# Substitutions in a helical minibinder against an Exiguobacterium TPR repeat-containing protein

The binder covered a mostly helical surface of a TPR repeat-containing protein from Exiguobacterium. The site ran from a hydrophobic patch edged with acidic side chains, across a central loop, to the target's C-terminal tail. All structures and binding outcomes here were computed, not measured.

Target sequence: MNFTERVNKIEEMLNEDWFEMLETNEEEYEEWRGRLEDHAEQVITHYDQENGVDVNSIDKLLQLNDEFPLLYGEDTVRLYIALIEARPEDKAVYDRYVDYLAAISDASHEQFLHFHTLVEAGRLEEARQLAPHMPQRLGLEG

Starting binder, 94 residues: GREERKREIRLGIERKLRFAREESQLLADLQAEAERLQGQVEAYEDRGEEPPYPLVADNYEAHHIAHVQEKFLAKLLPRVEKLVAEEEEELRRL

The predicted pose of the binder on its target:
Amino acid sequence: MNFTERVNKIEEMLNEDWFEMLETNEEEYEEWRGRLEDHAEQVITHYDQENGVDVNSIDKLLQLNDEFPLLYGEDTVRLYIALIEARPEDKAVYDRYVDYLAAISDASHEQFLHFHTLVEAGRLEEARQLAPHMPQRLGLEG
Amino acid sequence: GREERKREIRLGIERKLRFAREESQLLADLQAEAERLQGQVEAYEDRGEEPPYPLVADNYEAHHIAHVQEKFLAKLLPRVEKLVAEEEEELRRL
Repeated sequence: MNFTERVNKIEEMLNEDWFEMLETNEEEYEEWRGRLEDHAEQVITHYDQENGVDVNSIDKLLQLNDEFPLLYGEDTVRLYIALIEARPEDKAVYDRYVDYLAAISDASHEQFLHFHTLVEAGRLEEARQLAPHMPQRLGLEG
Repeated sequence: GREERKREIRLGIERKLRFAREESQLLADLQAEAERLQGQVEAYEDRGEEPPYPLVADNYEAHHIAHVQEKFLAKLLPRVEKLVAEEEEELRRL
């Protein structure tokens, strides 16, 4: 199973009626959740092993991560940076990354406010150059 | 019969509410851990010291996990409330 196939499997599982499982069979729900967590761990392994990972699958995985706890923060950032590099003129991708950074850091931080201002102004090439450095600039990396 | 159906509905309501409470408690715990680690990072910075890398990494992950749980819970609670209300109405009709 490759990266794209794993992302599609995760999406398929999240579209199952897992809420119905919780209501009627807790053991089935716990088994489903364990399998989902296994797929989430393996999807990053495939990402690291593959050359030329499909950009639409990166985008989908980030959308799924917004709906259910799937990924570690470090991996989430790596995927946002990869998506920005693949779509450097798509402001919506930068807006999503801004929202994420604001949620996991101090949104009053000078470096965050500077990055946010670039994105709001549509200065996307400058934002693209800063994007991979934002975790360090916000004090989120050692 | 009717009494067995009522019991089944009450159990379903109880399971949904328990799940919602457990996921809400998890969010509270994750937020408390993120605040605790942030306090430790700030203590280093207040002394003019660079916080140790493992602490910085743990603090980052704690805030991320709390954020993702918060987004999940924001979608979960309205669904639980809607389903419980529907089941409570069915129970009243029985």

The binder's first helix lay beside target residues 18 to 33, while its second ran the length of the site, crossing the target's central loop around L71 and Y72. Each mutant was compared with the parent sequence, meaning the best design up to that point. Substitutions always refer to the binder.

## 1. H64M

With H64M, binding would probably be severely compromised. In the second helix, H64 had hydrogen-bonded to target Y100 and the backbone of L71 and G73, while resting against Y72 and T76. The mutant could not be placed reliably, plausibly because methionine lacks the ring nitrogens that made those bonds.

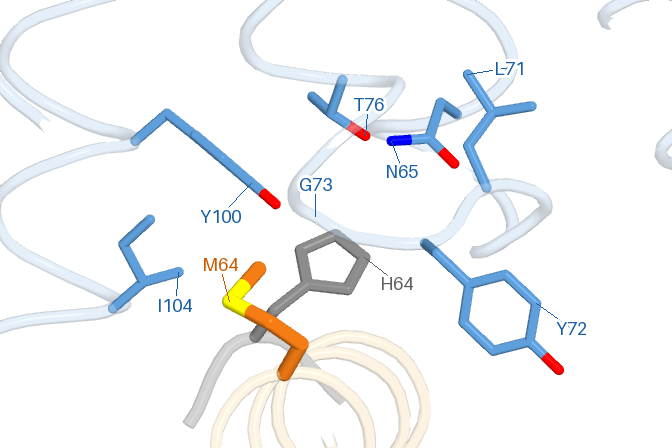
H64M, with the old side chain in gray, the new one in orange, and target residues including L71, G73 and Y100 in blue. Dashes in these pictures mark polar contacts in a single prediction; a bond that most other predictions lack is treated as absent in the text.

## 2. E23W/H64I/Q69M

E23W/H64I/Q69M greatly weakened predicted affinity. It removed the salt bridge from binder E23 to target R33 along with the hydrogen-bonding histidine, whereas Q69 had only grazed target P69. No dependable complex emerged, and this mutant alone could not apportion the damage.

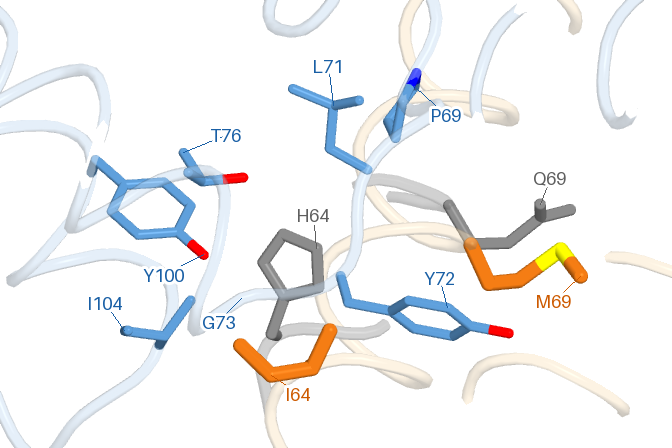
H64I and Q69M with target P69, L71, G73 and Y100.

## 3. H64Y

The binder bearing H64Y was predicted to fall far short of the parent sequence, and its position on the target was uncertain. Tyrosine is aromatic and can hydrogen-bond, but its longer reach probably did not suit the polar groups that histidine had bridged.

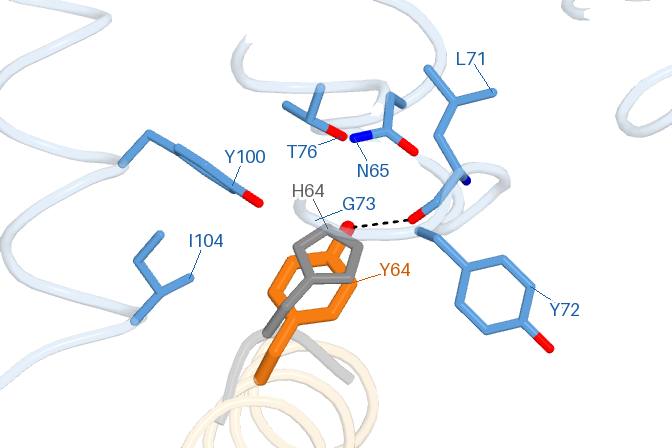
H64Y among target N65, L71, G73, T76 and Y100.

## 4. H64I

The computed verdict on H64I was strongly destabilizing for binding, with no reliable bound arrangement. The branched, nonpolar side chain offered nothing to replace histidine's hydrogen bonds. This substitution alone was therefore enough to cause a large loss like that of mutant 2.

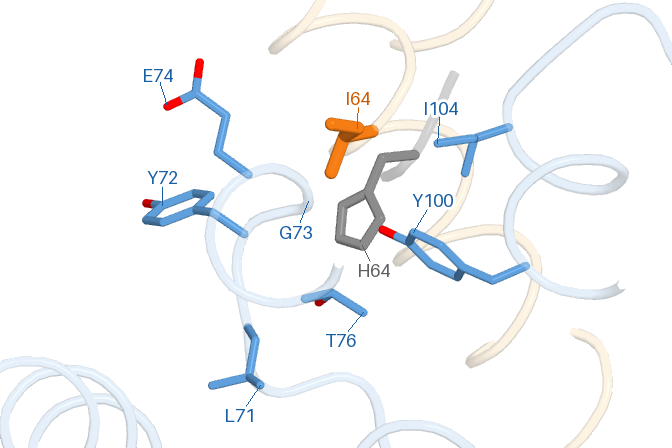
H64I beside target L71, Y72, G73 and Y100.

## 5. L83R

With L83R, binding would probably be improved. Leucine, late in the second helix, had leaned against target F19. Arginine kept that contact and added a salt bridge to target E23, suggesting that a long hydrocarbon stem with a positive tip suited this acid-edged patch. L83R was carried forward.

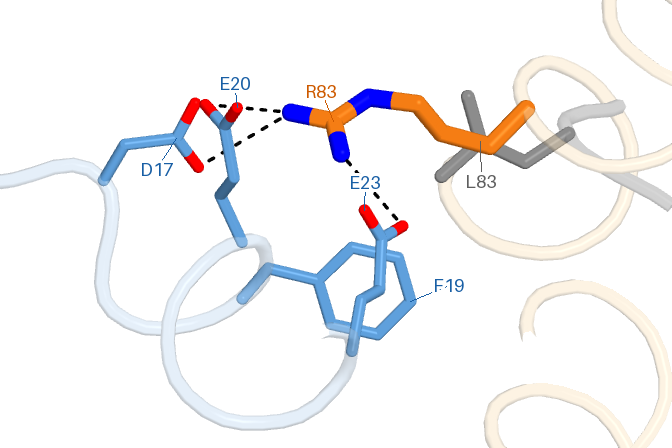
L83R with target D17, F19, E20 and E23.

## 6. R15Q/E23I/Q69I

R15Q/E23I/Q69I sharply lowered predicted affinity and left no trustworthy placement. Binder R15 had hydrogen-bonded to the backbone of target E23, while binder E23 and Q69 had only brushed target R33 and P69 in this parent sequence. Losing the arginine may have mattered, but its effect was not isolated.

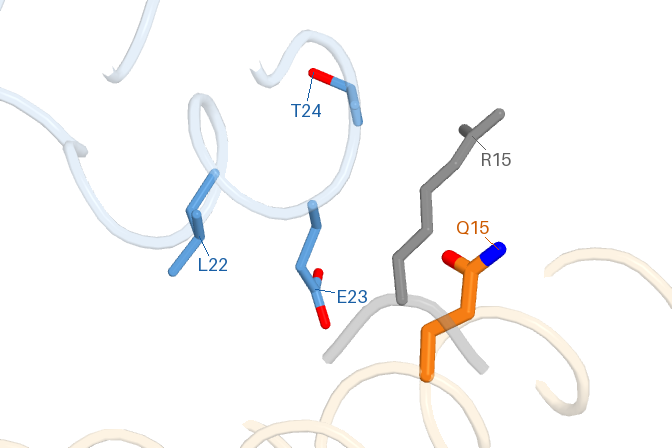
R15Q near target L22, E23 and T24.

## 7. E61I

The binder bearing E61I badly underperformed the parent sequence in the prediction. E61 had lain against target Y72 and hydrogen-bonded to the backbone of G73 and E74, despite the nearby negative charge of E74. Isoleucine gave no convincing complex, suggesting that those bonds were worth more than relief from repulsion.

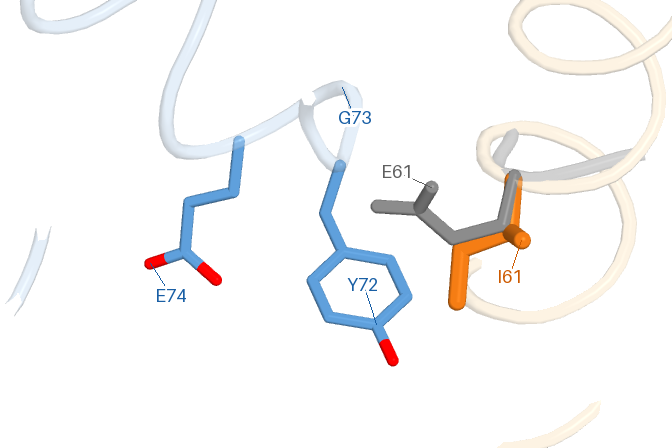
E61I beside target Y72, G73 and E74.

## 8. F19R/K71L/V80A

F19R/K71L/V80A was computed to be strongly destabilizing for binding. At binder position 19, arginine kept target L22 but traded contact with Y29 for a salt bridge to E26. L71 on the binder met target P69 in place of lysine's salt bridge to D66, and A80 still touched target F19.

Elsewhere, binder V56, E61 and H63 lost contact with target L140, Y72 and I104, respectively. The three changes together may have shifted how the binder sat.

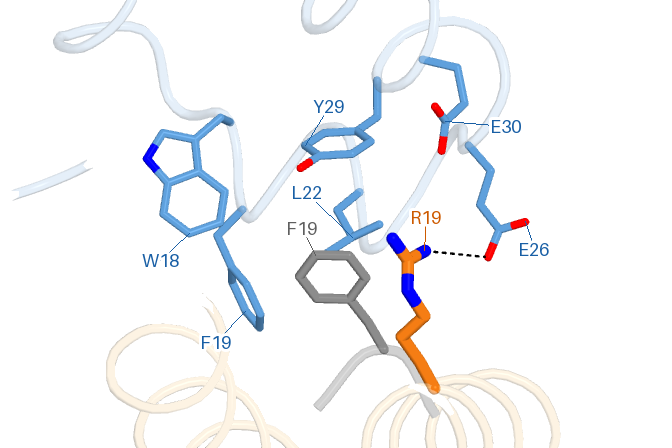
F19R with target W18, L22, E26 and Y29.

## 9. H64M

If H64M were made alongside the retained L83R, binding would probably be greatly compromised. This time methionine could be placed, touching target G73 and I104, but it made none of histidine's hydrogen bonds. Binder Y60 also lost its hold on target G73, and V56 parted from target E141. Nonpolar contact appeared insufficient at position 64.

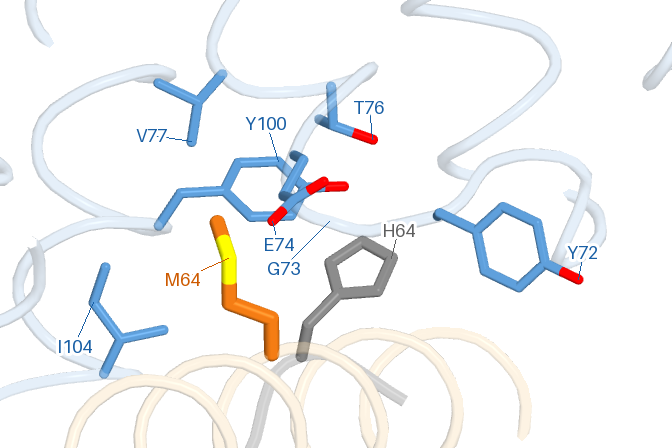
H64M among target G73, T76, Y100 and I104.

## 10. Y53H/Y60K/H63Y

Y53H/Y60K/H63Y weakened modelled affinity. H53 added a hydrogen bond to the backbone of target G142, and Y63 preserved contact with target I104. K60, however, retained only target L140, whereas tyrosine had also engaged G73, E74 and I104. Binder V56 lost the target's tail, and E61 its bond to target E74. Removing the ring at position 60 was a plausible cause, though not tested alone.

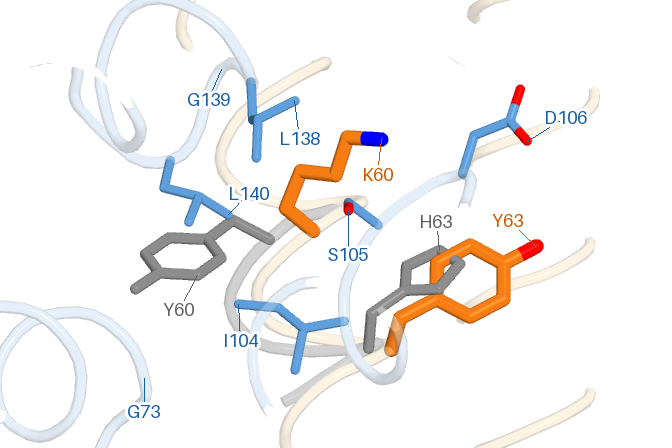
Y60K and H63Y with target G73, I104 and L140.

## 11. Q38R/V56K/H64Y

The binder bearing Q38R/V56K/H64Y was predicted to do far worse than the parent sequence. Position 38 made no lasting target contact in either form. K56 exchanged valine's packing against target L140 and E141 for a bond to the E141 backbone.

Y64 hydrogen-bonded to target N65, T76 and the L71 backbone, but histidine's bonds to G73 and Y100 were gone, as was the bond from binder E61 to target E74. Together with mutant 3, this suggested that the particular partners mattered more than hydrogen bonding as such.

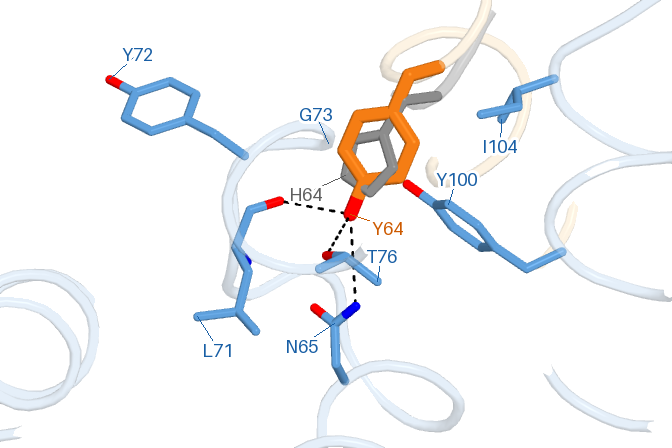
H64Y with target N65, L71, T76 and Y100.

## 12. Y53R

The computed verdict on Y53R was stabilizing for binding. Near the start of the second helix, arginine kept tyrosine's contact with target G142 and added a hydrogen bond to its backbone. Binder V56 also reached G142, and Y60 gained a bond to target Y100. A flexible side chain may have fitted the end of the target chain more easily. Y53R joined L83R in the parent sequence.

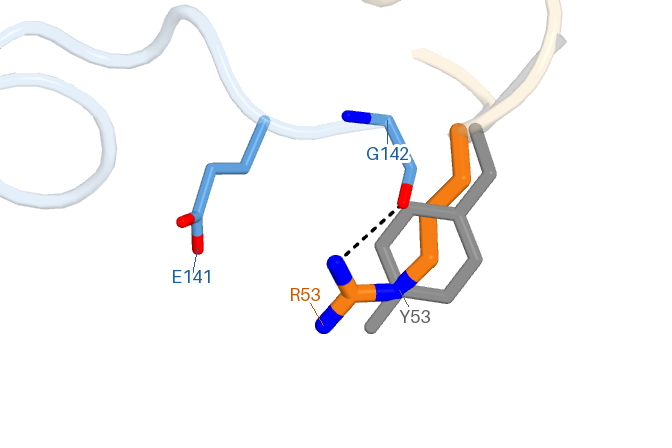
Y53R beside target E141 and G142.

## 13. R53E

With R53E, binding would probably be about the same. Glutamate stayed against target G142 without the hydrogen bond. Neither that bond nor positive charge therefore seemed to explain the preceding gain, whose cause the contacts left unclear. R53 was retained.

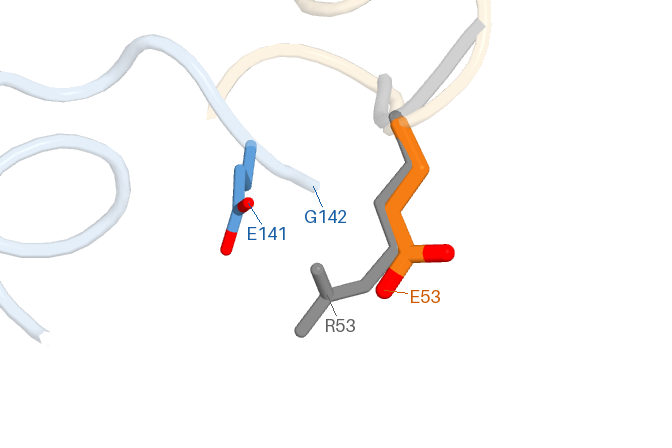
R53E beside target E141 and G142.

## 14. Y60F

Y60F improved predicted affinity. Removing the hydroxyl cost hydrogen bonds to target Y100 and the G73 backbone, but the ring remained against G73, I104 and L140 and also met E74. Burying a hydroxyl requires stripping away water, a cost those bonds may not have repaid. Y60F was carried forward.

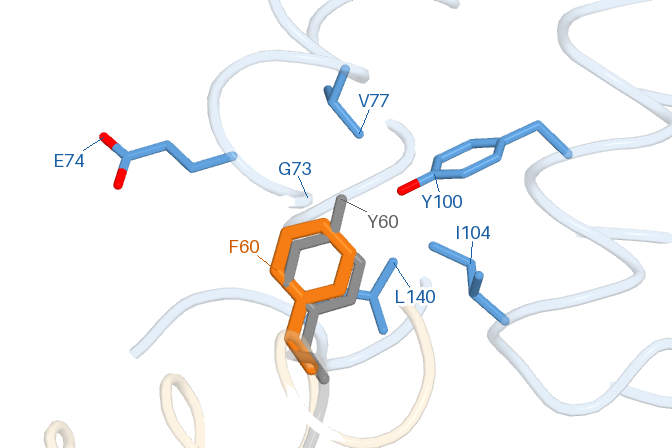
Y60F among target G73, E74, Y100, I104 and L140.

## 15. I65L

The binder bearing I65L was expected to perform like the parent sequence. Isoleucine had only skimmed target P69, and leucine made no consistent contact, as might be expected of a peripheral position. I65 stayed.

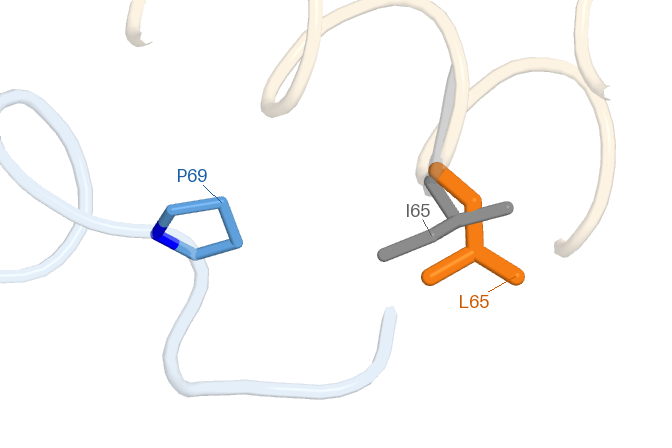
I65L near target P69.

## 16. E61Y

E61Y was modelled as strongly destabilizing for binding. Tyrosine preserved contact with target Y72 but lost the backbone bonds to G73 and E74. Binder R15 and H64 also lost contact with target E26 and T76, respectively. As with E61I, the likely deficit was the carboxylate, a good acceptor for backbone NH groups exposed at the start of a helix.

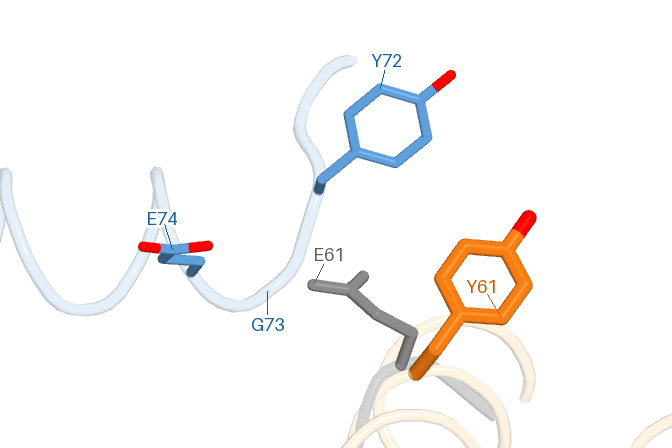
E61Y with target Y72, G73 and E74.

## 17. V68M/L76Q/E87L

With V68M/L76Q/E87L, binding would probably be improved. The longer M68 kept target P69 and reached N65, while Q76 met target W18 where leucine had met F19. L87 rested against target E23, replacing a close approach of two negative charges.

Binder K16 lost its salt bridge to target E23, and binder F19 its contact with target Y29. Added packing and reduced repulsion may have outweighed these losses, but no single substitution could be credited. All three were kept.

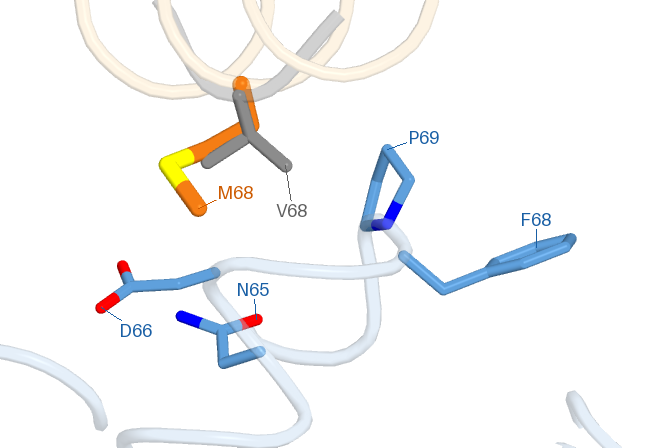
V68M with target N65, D66, F68 and P69.

## 18. K71N

K71N left predicted affinity essentially as it was. Lysine had formed a salt bridge with target D66, which the shorter asparagine scarcely reached. The bridge apparently contributed little, as is common for charge pairs exposed to water. K71 was retained.

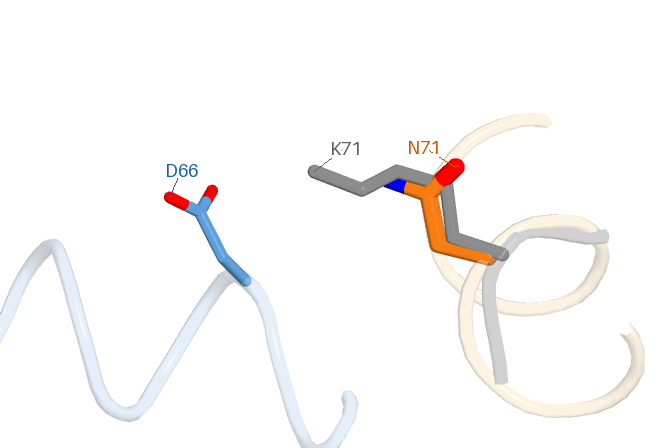
K71N near target D66.

## 19. F19W/A57I/Q69I

The binder bearing F19W/A57I/Q69I was predicted to trail the parent sequence by a wide margin. W19 still met target L22, I57 lost alanine's faint contact with the target's tail, and position 69 remained just within reach of target P69. Binder R15, R83 and L87 lost packing against target E26, F19 and E23, respectively. The bulkier tryptophan may have pushed this end of the interface apart, though it was not tested alone.

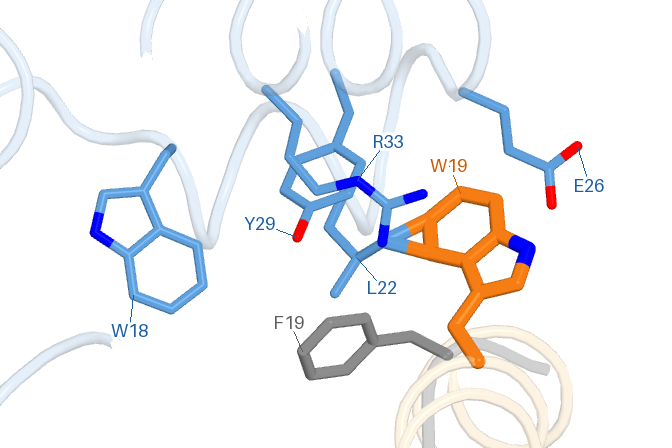
F19W among target W18, L22, E26, Y29 and R33.

## The best design and what the target favored

Mutant 17 was the best overall, carrying Y53R/Y60F/V68M/L76Q/L83R/E87L. It was predicted to bind far better than the starting binder, with a confidently modelled interface.

Final sequence: GREERKREIRLGIERKLRFAREESQLLADLQAEAERLQGQVEAYEDRGEEPPRPLVADNFEAHHIAHMQEKFLAKQLPRVEKRVAELEEELRRL

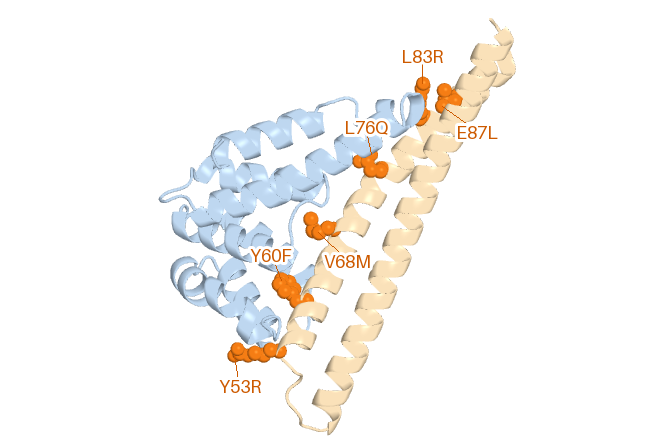
The final complex, with the target in pale blue, the binder in pale orange, and side chains that differ from the start as orange spheres.

Above all, the predictions favored histidine at binder position 64 and glutamate at 61, hydrogen-bonded to the target backbone between L71 and E74. Every replacement tried at either position, aliphatic or aromatic, fared far worse. Beside them, position 60 did best with a plain phenyl ring against target I104 and L140.

At the acid-edged patch, the predictions favored arginine at 83, engaging both target F19 and E23. Binder M68, Q76 and L87 were favored as a set. At the target's tail, arginine or glutamate at binder position 53 appeared preferable to tyrosine, while positions 65 and 71 tolerated the changes tried.

The predictions argued against trading the central backbone hydrogen bonds for hydrophobic bulk. More tentatively, since these came only in combined mutants, they also argued against lysine at 60, loss of binder R15, and a charged or larger side chain in place of binder F19.